Interviewer: The target is a metal-sensing transcriptional repressor from an unclassified Mesorhizobium, possibly just one domain of it.

Its sequence is: MELSNNHRPFAEKGLIADLHATALKISQMTSRCMAEGELSEDALCVVSKLGQRANYAIEAIREAHQRD

The starting design, a 93-residue minibinder, is: MARRRRRRRRRRELLEELLAILDRIQVAFTAIQTLAEELRQEYRALARSRGGSRREKRRAGRRIFRSLRRALQRAREGIQEYRDVMRRLEREA

Modelled complex:
């Protein structure tokens, strides 16, 4: 009930927290790759997918602001 | 009437700022995605060459990792700015 009409304040805070967690995760993964001196295709694939997920979250936030 | 109009204008300015910040965050994450794909392609090229050493793979990756770090810094700065403006907008409510 509340979720359908309250996407703006509650969902947005969750999406911003997700963006922050995503940036932190990518930072941790890239730092590990640098420290170990190994390029890992799997890790880079995950970084690319995390970036895409962040952009989906950004689009959701923008859409919520523009609907109002 | 003047105070209500001024408050509405301030809220609209904050909302416009949020959208501009979102654009910058999106550019940063798009750059991260592109750079990660470039690294994957470079890794595959080095693996096929068979002449690559562990040191060469690390050197080739360091330049792109620096660019990834810069893009991540821009994303984190944008997220912090977004949170700051959001707090201002909530105070205006």
């Amino acid at each position: 009930m509340e979720l359908s009409n309250n996407h703006r304040p509650f969902a947005e805070k969750g999406l911003i927290a997700d963006l922050h967690a995503t940036a932190l995760k990518i930072s941790q993964m890239t730092s590990r790759c640098m420290a170990e001196g190994e390029l890992s295709e799997d890790a880079l694939c995950v970084v690319s997918k995390l970036g895409q997920r962040a952009n989906y979250a950004i689009e959701a936030i923008r859409e919520a602001h523009q609907r109002d | 009437m003047a105070r209500r109009r001024r408050r509405r204008r301030r809220r609209r300015e904050l909302l416009e700022e949020l959208l501009a910040i979102l654009d910058r965050i999106q550019v940063a994450f798009t750059a991260i995605q592109t750079l990660a794909e470039e690294l994957r392609q470079e890794y595959r090229a080095l693996a096929r060459s068979r002449g690559g050493s562990r040191r060469e793979k690390r050197r080739a990756g360091r330049r792109i990792f620096r660019s990834l770090r810069r893009a991540l810094q821009r994303a984190r700065e944008g997220i912090q700015e977004y949170r700051d403006v959001m707090r201002r907008l909530e105070r205006e409510a």

How does it sit?

Designer: It lays two helices against a mostly helical surface. On the first, Leu22 and Ile25 cover the target's Ile58, Ala36 rests on its Val47 and Ser48, and Arg40 and Arg44 pair with its Glu41. The second contributes Phe65, Leu72, Ile79 and Tyr82, along a stretch running from the target's Leu39 to its Glu12. All structures and outcomes here are computed, and none is experimentally confirmed.

Interviewer: If we introduce L15A/R69M, should we expect the binder to improve?

Designer: Yes, improvement is expected, and this becomes the parent sequence. On the second helix, Arg69 has no stable partner, whereas Met69 packs against the target's Thr30. Leu15, on the first, only grazes the target's His65, so alanine gives up little. The new nonpolar contact may help, though the substitutions aren't separated.

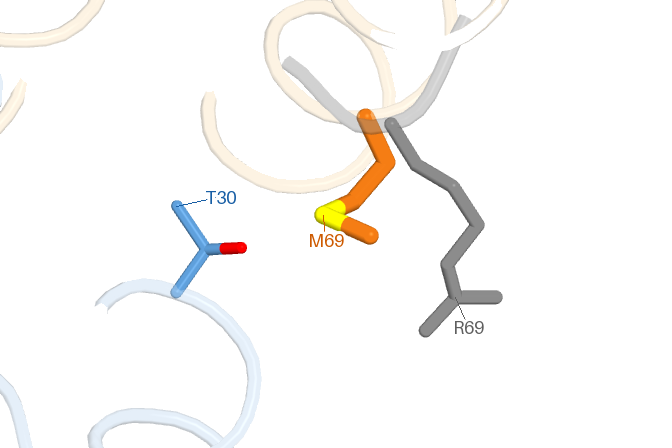
R69M beside the target's Thr30, with the old side chain gray, the new one orange and target residues blue. The close-ups each come from a single predicted structure, whose polar contacts are dashed; a bond that most other predictions lack is treated as absent in the text.

Interviewer: Would Y43R/R76K be a step backward?

Designer: No, it's a large predicted step forward, and both substitutions stay. Tyr43 leans on Leu39 in a target loop; Arg43 hydrogen-bonds to that residue's backbone and forms a salt bridge with the neighboring Glu38. A long, positive side chain suits this acidic spot. Meanwhile Lys76 hydrogen-bonds to the target's Ser27, where Arg76 only brushed its Ala23. Either could account for the gain.

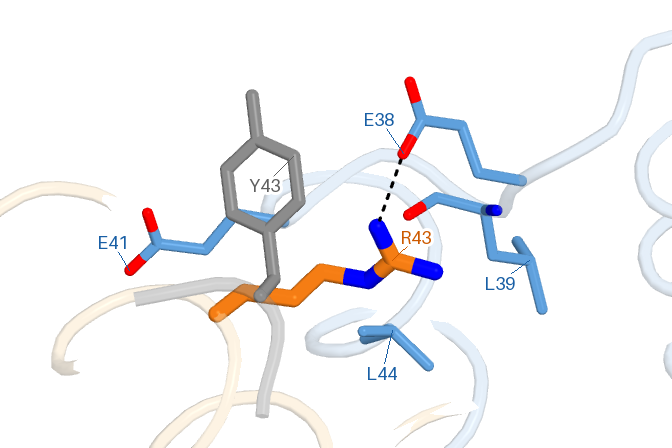
Y43R with the target's Glu38, Leu39, Glu41 and Leu44.

Interviewer: I need a binder at least as good as the parent sequence. Does Q26N/I79L clear that bar?

Designer: Yes, it's predicted to match it, though the parent sequence stays. The shorter Asn26 still lies against the target's Ile58 but loses glutamine's hydrogen bonds to its Glu59 and Arg62, which suggests those are dispensable. Leu79 covers the target's Leu19 and His20 just as isoleucine does.

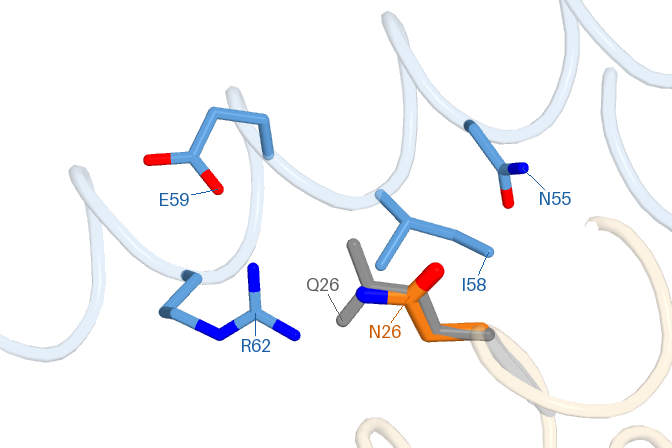
Q26N with the target's Asn55, Ile58, Glu59 and Arg62.

Interviewer: How does Q33S/E37D/I79L compare with the parent sequence?

Designer: It probably outperforms it, and all three substitutions carry forward. Gln33 packs against the target's Gln52, while the smaller Ser33 nestles against its Ser48 and hydrogen-bonds to the backbone of both. Asp37 keeps glutamate's hydrogen bond to that serine, and Leu79's contacts are unchanged. Short polar side chains may suit this close approach of helices, but none is tested alone.

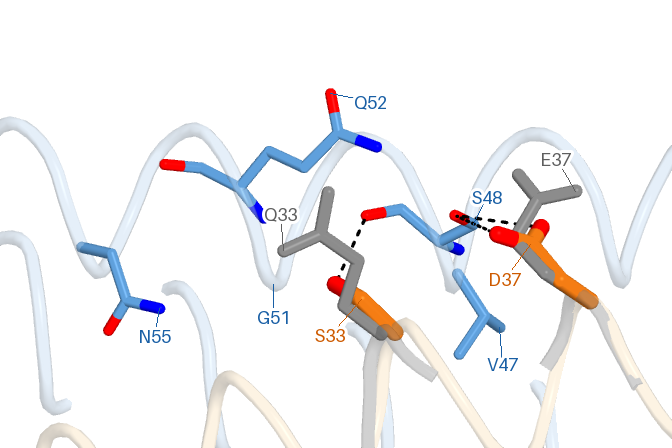
Q33S and E37D with the target's Val47, Ser48, Gly51, Gln52 and Asn55.

Interviewer: Should we expect A36Y/L68Q to improve the binder?

Designer: No, expect a steep decline. Ala36 fits against the target's Val47 and Ser48; tyrosine leaves Val47 and extends to Leu44 and Cys45. The binder also loses Arg43's salt bridge and Lys76's hydrogen bond, as though the ring were nudging it out of place. Position 68 hardly reaches the target as leucine or glutamine, but could still contribute.

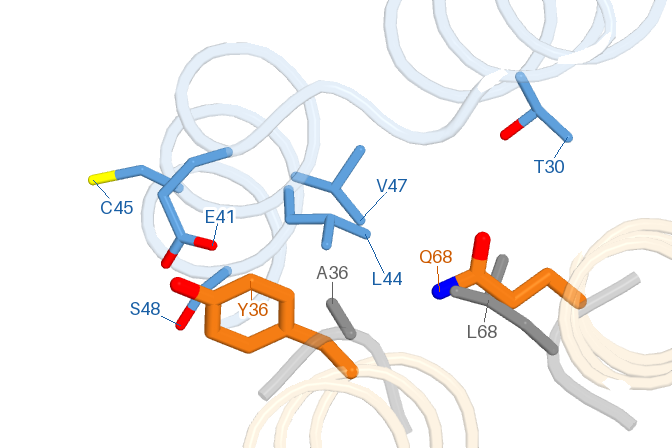
A36Y and L68Q with the target's Thr30, Leu44, Cys45, Val47 and Ser48.

Interviewer: Would R44F/Y82F set the binder back?

Designer: Yes, predicted binding worsens. Arg44 forms a salt bridge with the target's Glu41, while phenylalanine finds no lasting contact. Phe82 still packs against the target's Ile16 and adds Ile61, but lacks the hydroxyl that bonds to its Glu12 and His65. Both substitutions remove polar pairings, so either may be responsible.

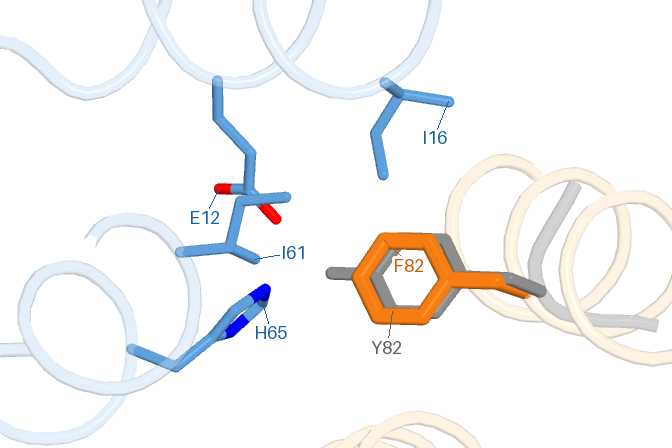
Y82F with the target's Glu12, Ile16, Ile61 and His65.

Interviewer: Is F29V/R83E at least as good as the parent sequence?

Designer: No, it's predicted to fall short. Phe29 lies over the target's Gly51 and Ala54, whose tiny side chains leave room for a ring. Valine touches Ala54 and Asn55 instead and presumably fills that space less well. Glu83 keeps arginine's hydrogen bond to the target's His20, although the charge reversal could matter too.

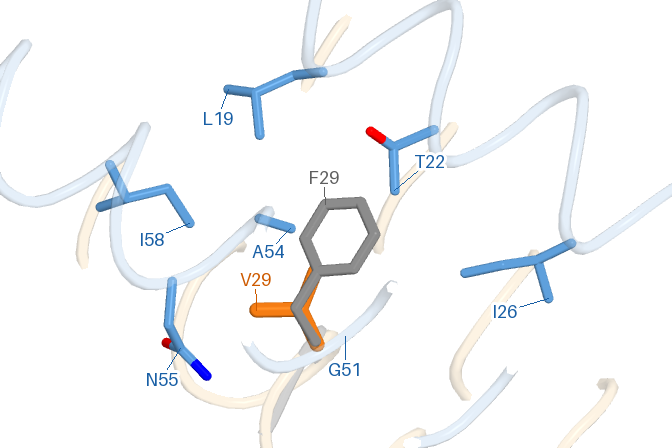
F29V with the target's Gly51, Ala54, Asn55 and Ile58.

Interviewer: How do you evaluate I25L/Q26K/L79M?

Designer: It probably underperforms the parent sequence. Lys26 gains a salt bridge with the target's Glu59 but gives up glutamine's contacts with its Ile58 and Arg62. The packing on Ile58, which Asn26 retained, may matter more than the added charge. Leu25 still meets that isoleucine, and Met79 the target's Leu19 and His20, though their altered shapes could also cost something.

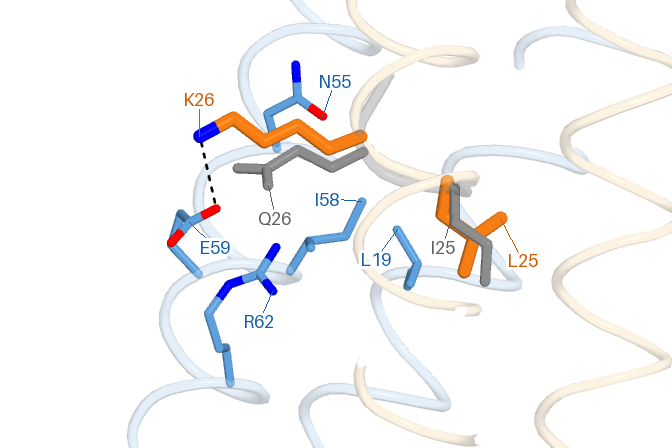
Q26K and I25L with the target's Ile58, Glu59 and Arg62.

Interviewer: If we introduce S33T/M69Y/M86H, should the binder improve?

Designer: No, expect no meaningful change. Thr33 keeps the hydrogen bond to the target's Gln52 backbone but loses serine's hold on its Ser48. Tyr69 and His86 only skim the target's Thr30 and Glu12, where the methionines pack. The contacts thin without an evident penalty, so these positions seem forgiving.

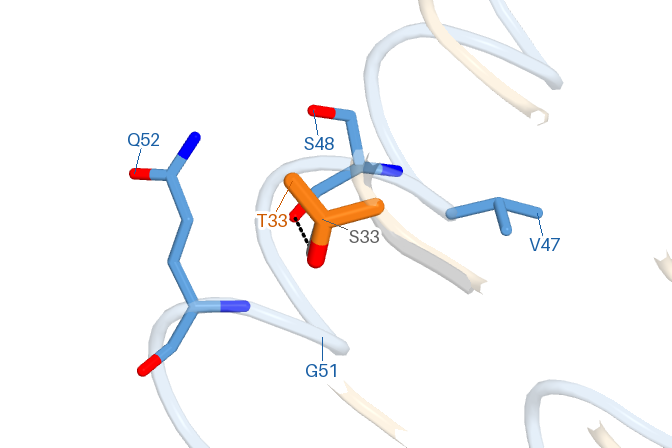
S33T with the target's Val47, Ser48, Gly51 and Gln52.

Interviewer: Would A36V/Q80Y be a step backward?

Designer: Yes, predicted binding worsens sharply. Val36 meets the target's Val47 and Ser48 as alanine does, but the binder's Ser33 loses its grip on that serine, and its Thr30 no longer bonds to the target's Asn55. I infer that even a small branch props the helix away. Tyr80 packs on the target's His20, which glutamine scarcely reaches, and its share in the outcome is unknown.

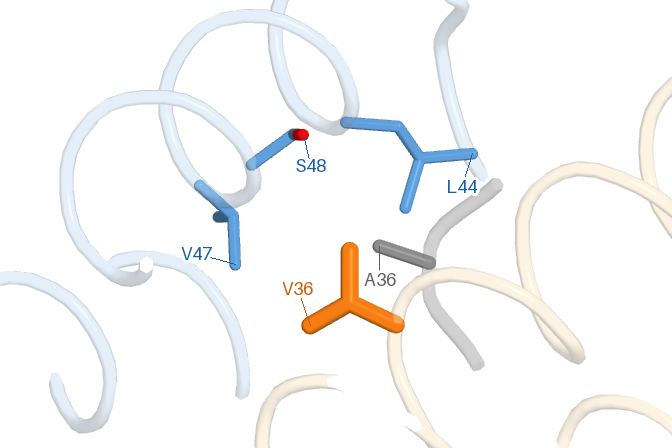
A36V with the target's Leu44, Val47 and Ser48.

Interviewer: Does L18Q/R40L/M86Q hold the level of the parent sequence?

Designer: Yes, the prediction is a match. In the parent sequence, Arg40 packs against the target's Leu44 and Cys45 without a salt bridge, so leucine, touching Leu44 and Glu41, is a reasonable stand-in. Gln18 preserves leucine's contact with the target's His65, while Gln86 largely lets go of its Glu12.

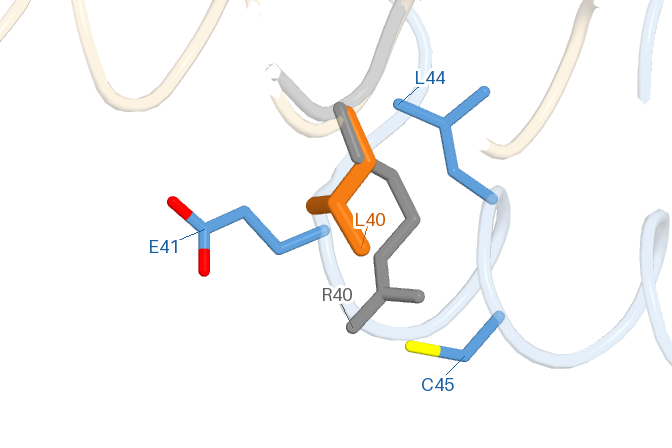
R40L with the target's Glu41, Leu44 and Cys45.

Interviewer: How does L22G/D23Y/M86L measure up?

Designer: It probably underperforms the parent sequence by a wide margin. Leu22 sits among the target's Ile58, Ile61 and Arg62; glycine vacates that patch and also tends to destabilize helices. Tyr23 replaces aspartate's salt bridge to that arginine with simple packing. Leu86 keeps methionine's contact with the target's Glu12, making the first two substitutions the likelier causes.

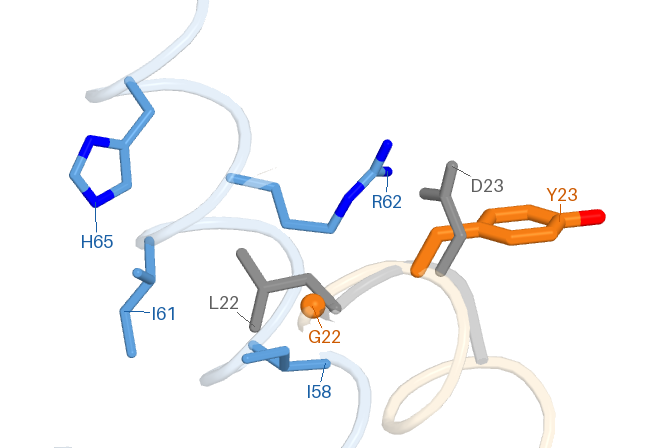
L22G and D23Y with the target's Ile58, Ile61, Arg62 and His65.

Interviewer: Should we expect a gain from L39A/F65L?

Designer: No, expect little change. The binder's Ala39 still reaches the target's Leu44. Phe65 packs on the target's Thr30 and Cys33, while Leu65 shifts to its Cys33, Met34 and Leu39, so either hydrophobic shape seems to serve. The binder's Arg43 loses its salt bridge here, so that pairing may not be essential.

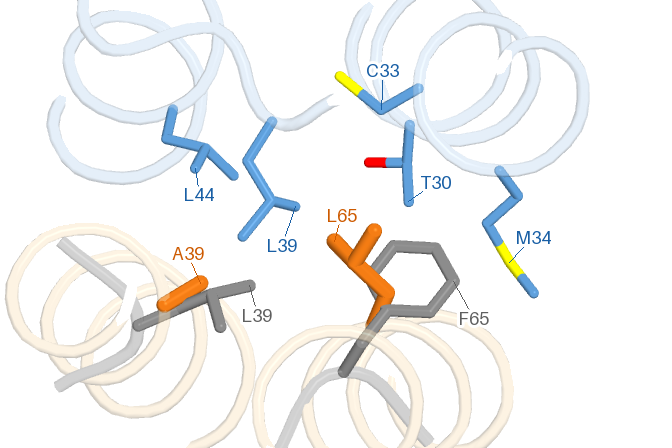
F65L and L39A with the target's Thr30, Cys33, Met34, Leu39 and Leu44.

Interviewer: Would the binder lose ground with A36G/R44K?

Designer: Yes, a great deal in the prediction. Without alanine's methyl group, position 36 no longer packs on the target's Val47 and Ser48, and the binder's Ser33 loses its bond to the target's Gln52 backbone. Lys44 stays positive but fails to keep the salt bridge with the target's Glu41. Alanine's fit and arginine's reach may both count.

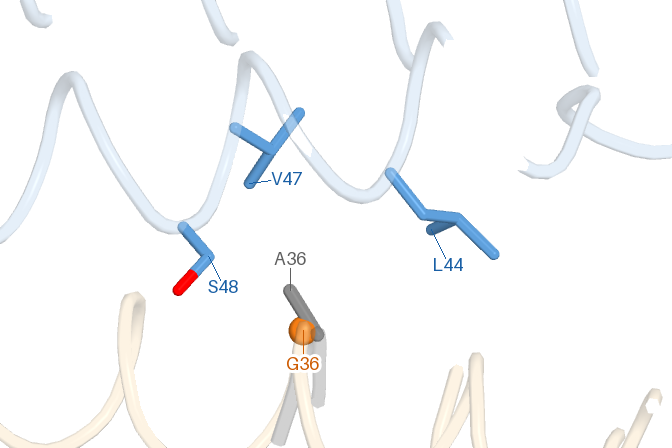
A36G with the target's Leu44, Val47 and Ser48.

Interviewer: Does R40L/L46I at least equal the parent sequence?

Designer: Yes, it's expected to match it. Position 46 makes no sustained target contact with either residue, so this mostly probes position 40. Leucine again keeps the target's Leu44 and exchanges its Cys45 for Glu41, supporting the idea that arginine's charge isn't needed there.

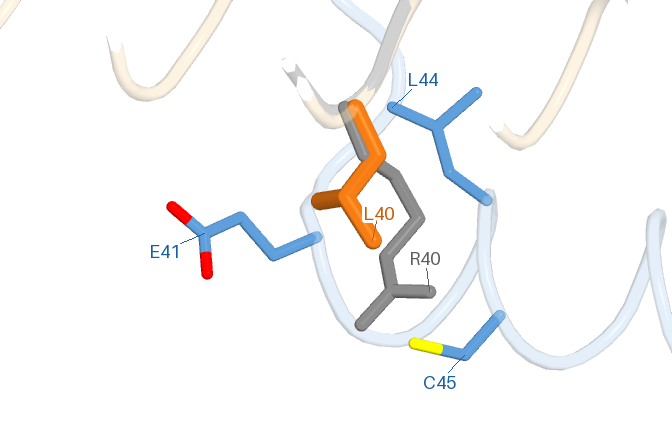
R40L beside the target's Glu41, Leu44 and Cys45.

Interviewer: What is your assessment of L72T/L79I?

Designer: It probably matches the parent sequence. The smaller Thr72 keeps leucine's contacts with the target's Ile26 and Ser27 but loses its Ala23. The binder's Phe29 picks up that alanine, perhaps compensating. Ile79 restores the starting residue, still against the target's Leu19 and His20.

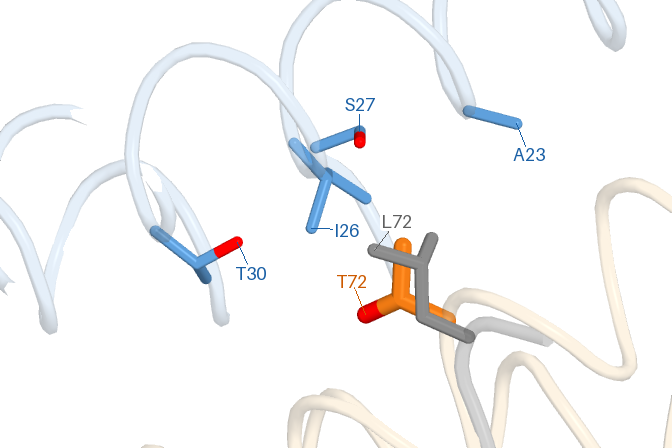
L72T with the target's Ala23, Ile26, Ser27 and Thr30.

Interviewer: If we introduce A36R/L79N, should we expect improvement?

Designer: No, expect a large decline. The binder can't be placed with confidence, so there are no new contacts to interpret. Arginine plausibly overfills alanine's space against the target's Val47 and Ser48, while asparagine puts a polar group where leucine covered its Leu19 and His20.

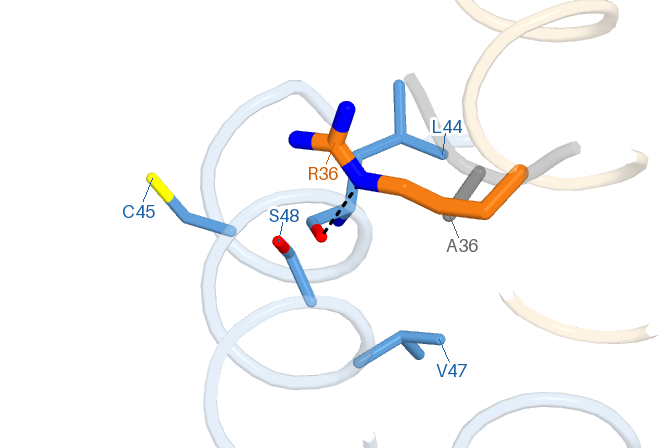
A36R with the target's Leu44, Cys45, Val47 and Ser48.

Interviewer: Would L39K/R40M be a step backward?

Designer: No, the prediction is more like standing still. The binder's Lys39 keeps leucine's packing on the target's Leu44 and adds a salt bridge with its Glu38. However, the binder's Glu42 now lies near that same glutamate, and repulsion may offset the benefit. Met40 retains arginine's contacts with the target's Leu44 and Cys45 and adds Glu41.

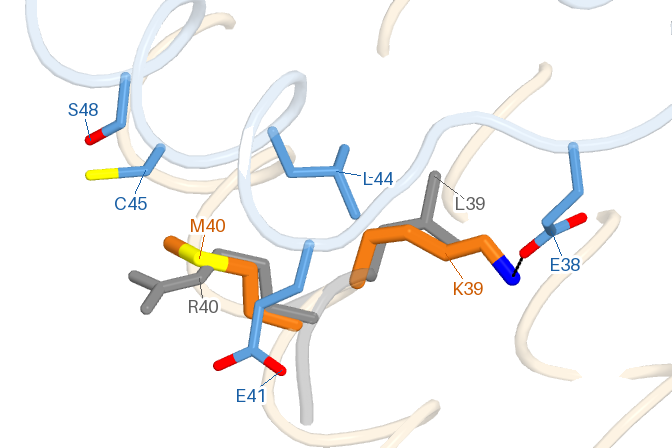
R40M and L39K with the target's Glu38, Glu41, Leu44, Cys45 and Ser48.

Interviewer: Which design comes out best overall?

Designer: The one carrying L15A/Q33S/E37D/Y43R/R69M/R76K/I79L. Its interface is confidently modelled, and it's predicted to bind far better than the start.

Its sequence is: MARRRRRRRRRRELAEELLAILDRIQVAFTAISTLADELRQERRALARSRGGSRREKRRAGRRIFRSLMRALQRAKEGLQEYRDVMRRLEREA

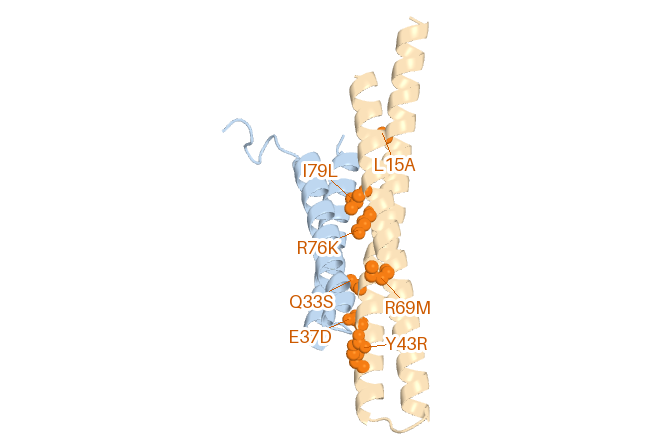
The whole final complex, with the target pale blue, the binder pale orange and side chains that differ from the start as orange spheres.

Interviewer: What does this target want from a binder?

Designer: The predictions favor a close fit around the target's Val47 and Ser48, with alanine at binder position 36 and short polar residues at 33 and 37. Every variant replacing that alanine, whether with something larger or smaller, fares far worse, although each carries a second substitution.

They also favor hydrophobic coverage: Leu22 on the target's Ile58 and Ile61, Phe29 over its Gly51 and Ala54, and leucine or isoleucine at 79 on its Leu19 and His20. Around these, the favored polar pairings are the binder's Asp23 with the target's Arg62, Arg43 with Glu38, Arg44 with Glu41, Lys76 with Ser27, and Tyr82 with Glu12 and His65. Binder positions 39, 40, 65, 69, 72 and 86 appear more flexible in what they accept.

The predictions argue against crowding or emptying position 36, shrinking 22 or 29, and replacing Arg44. Nor do they reward a new salt bridge automatically, especially where it displaces packing or brings like charges together.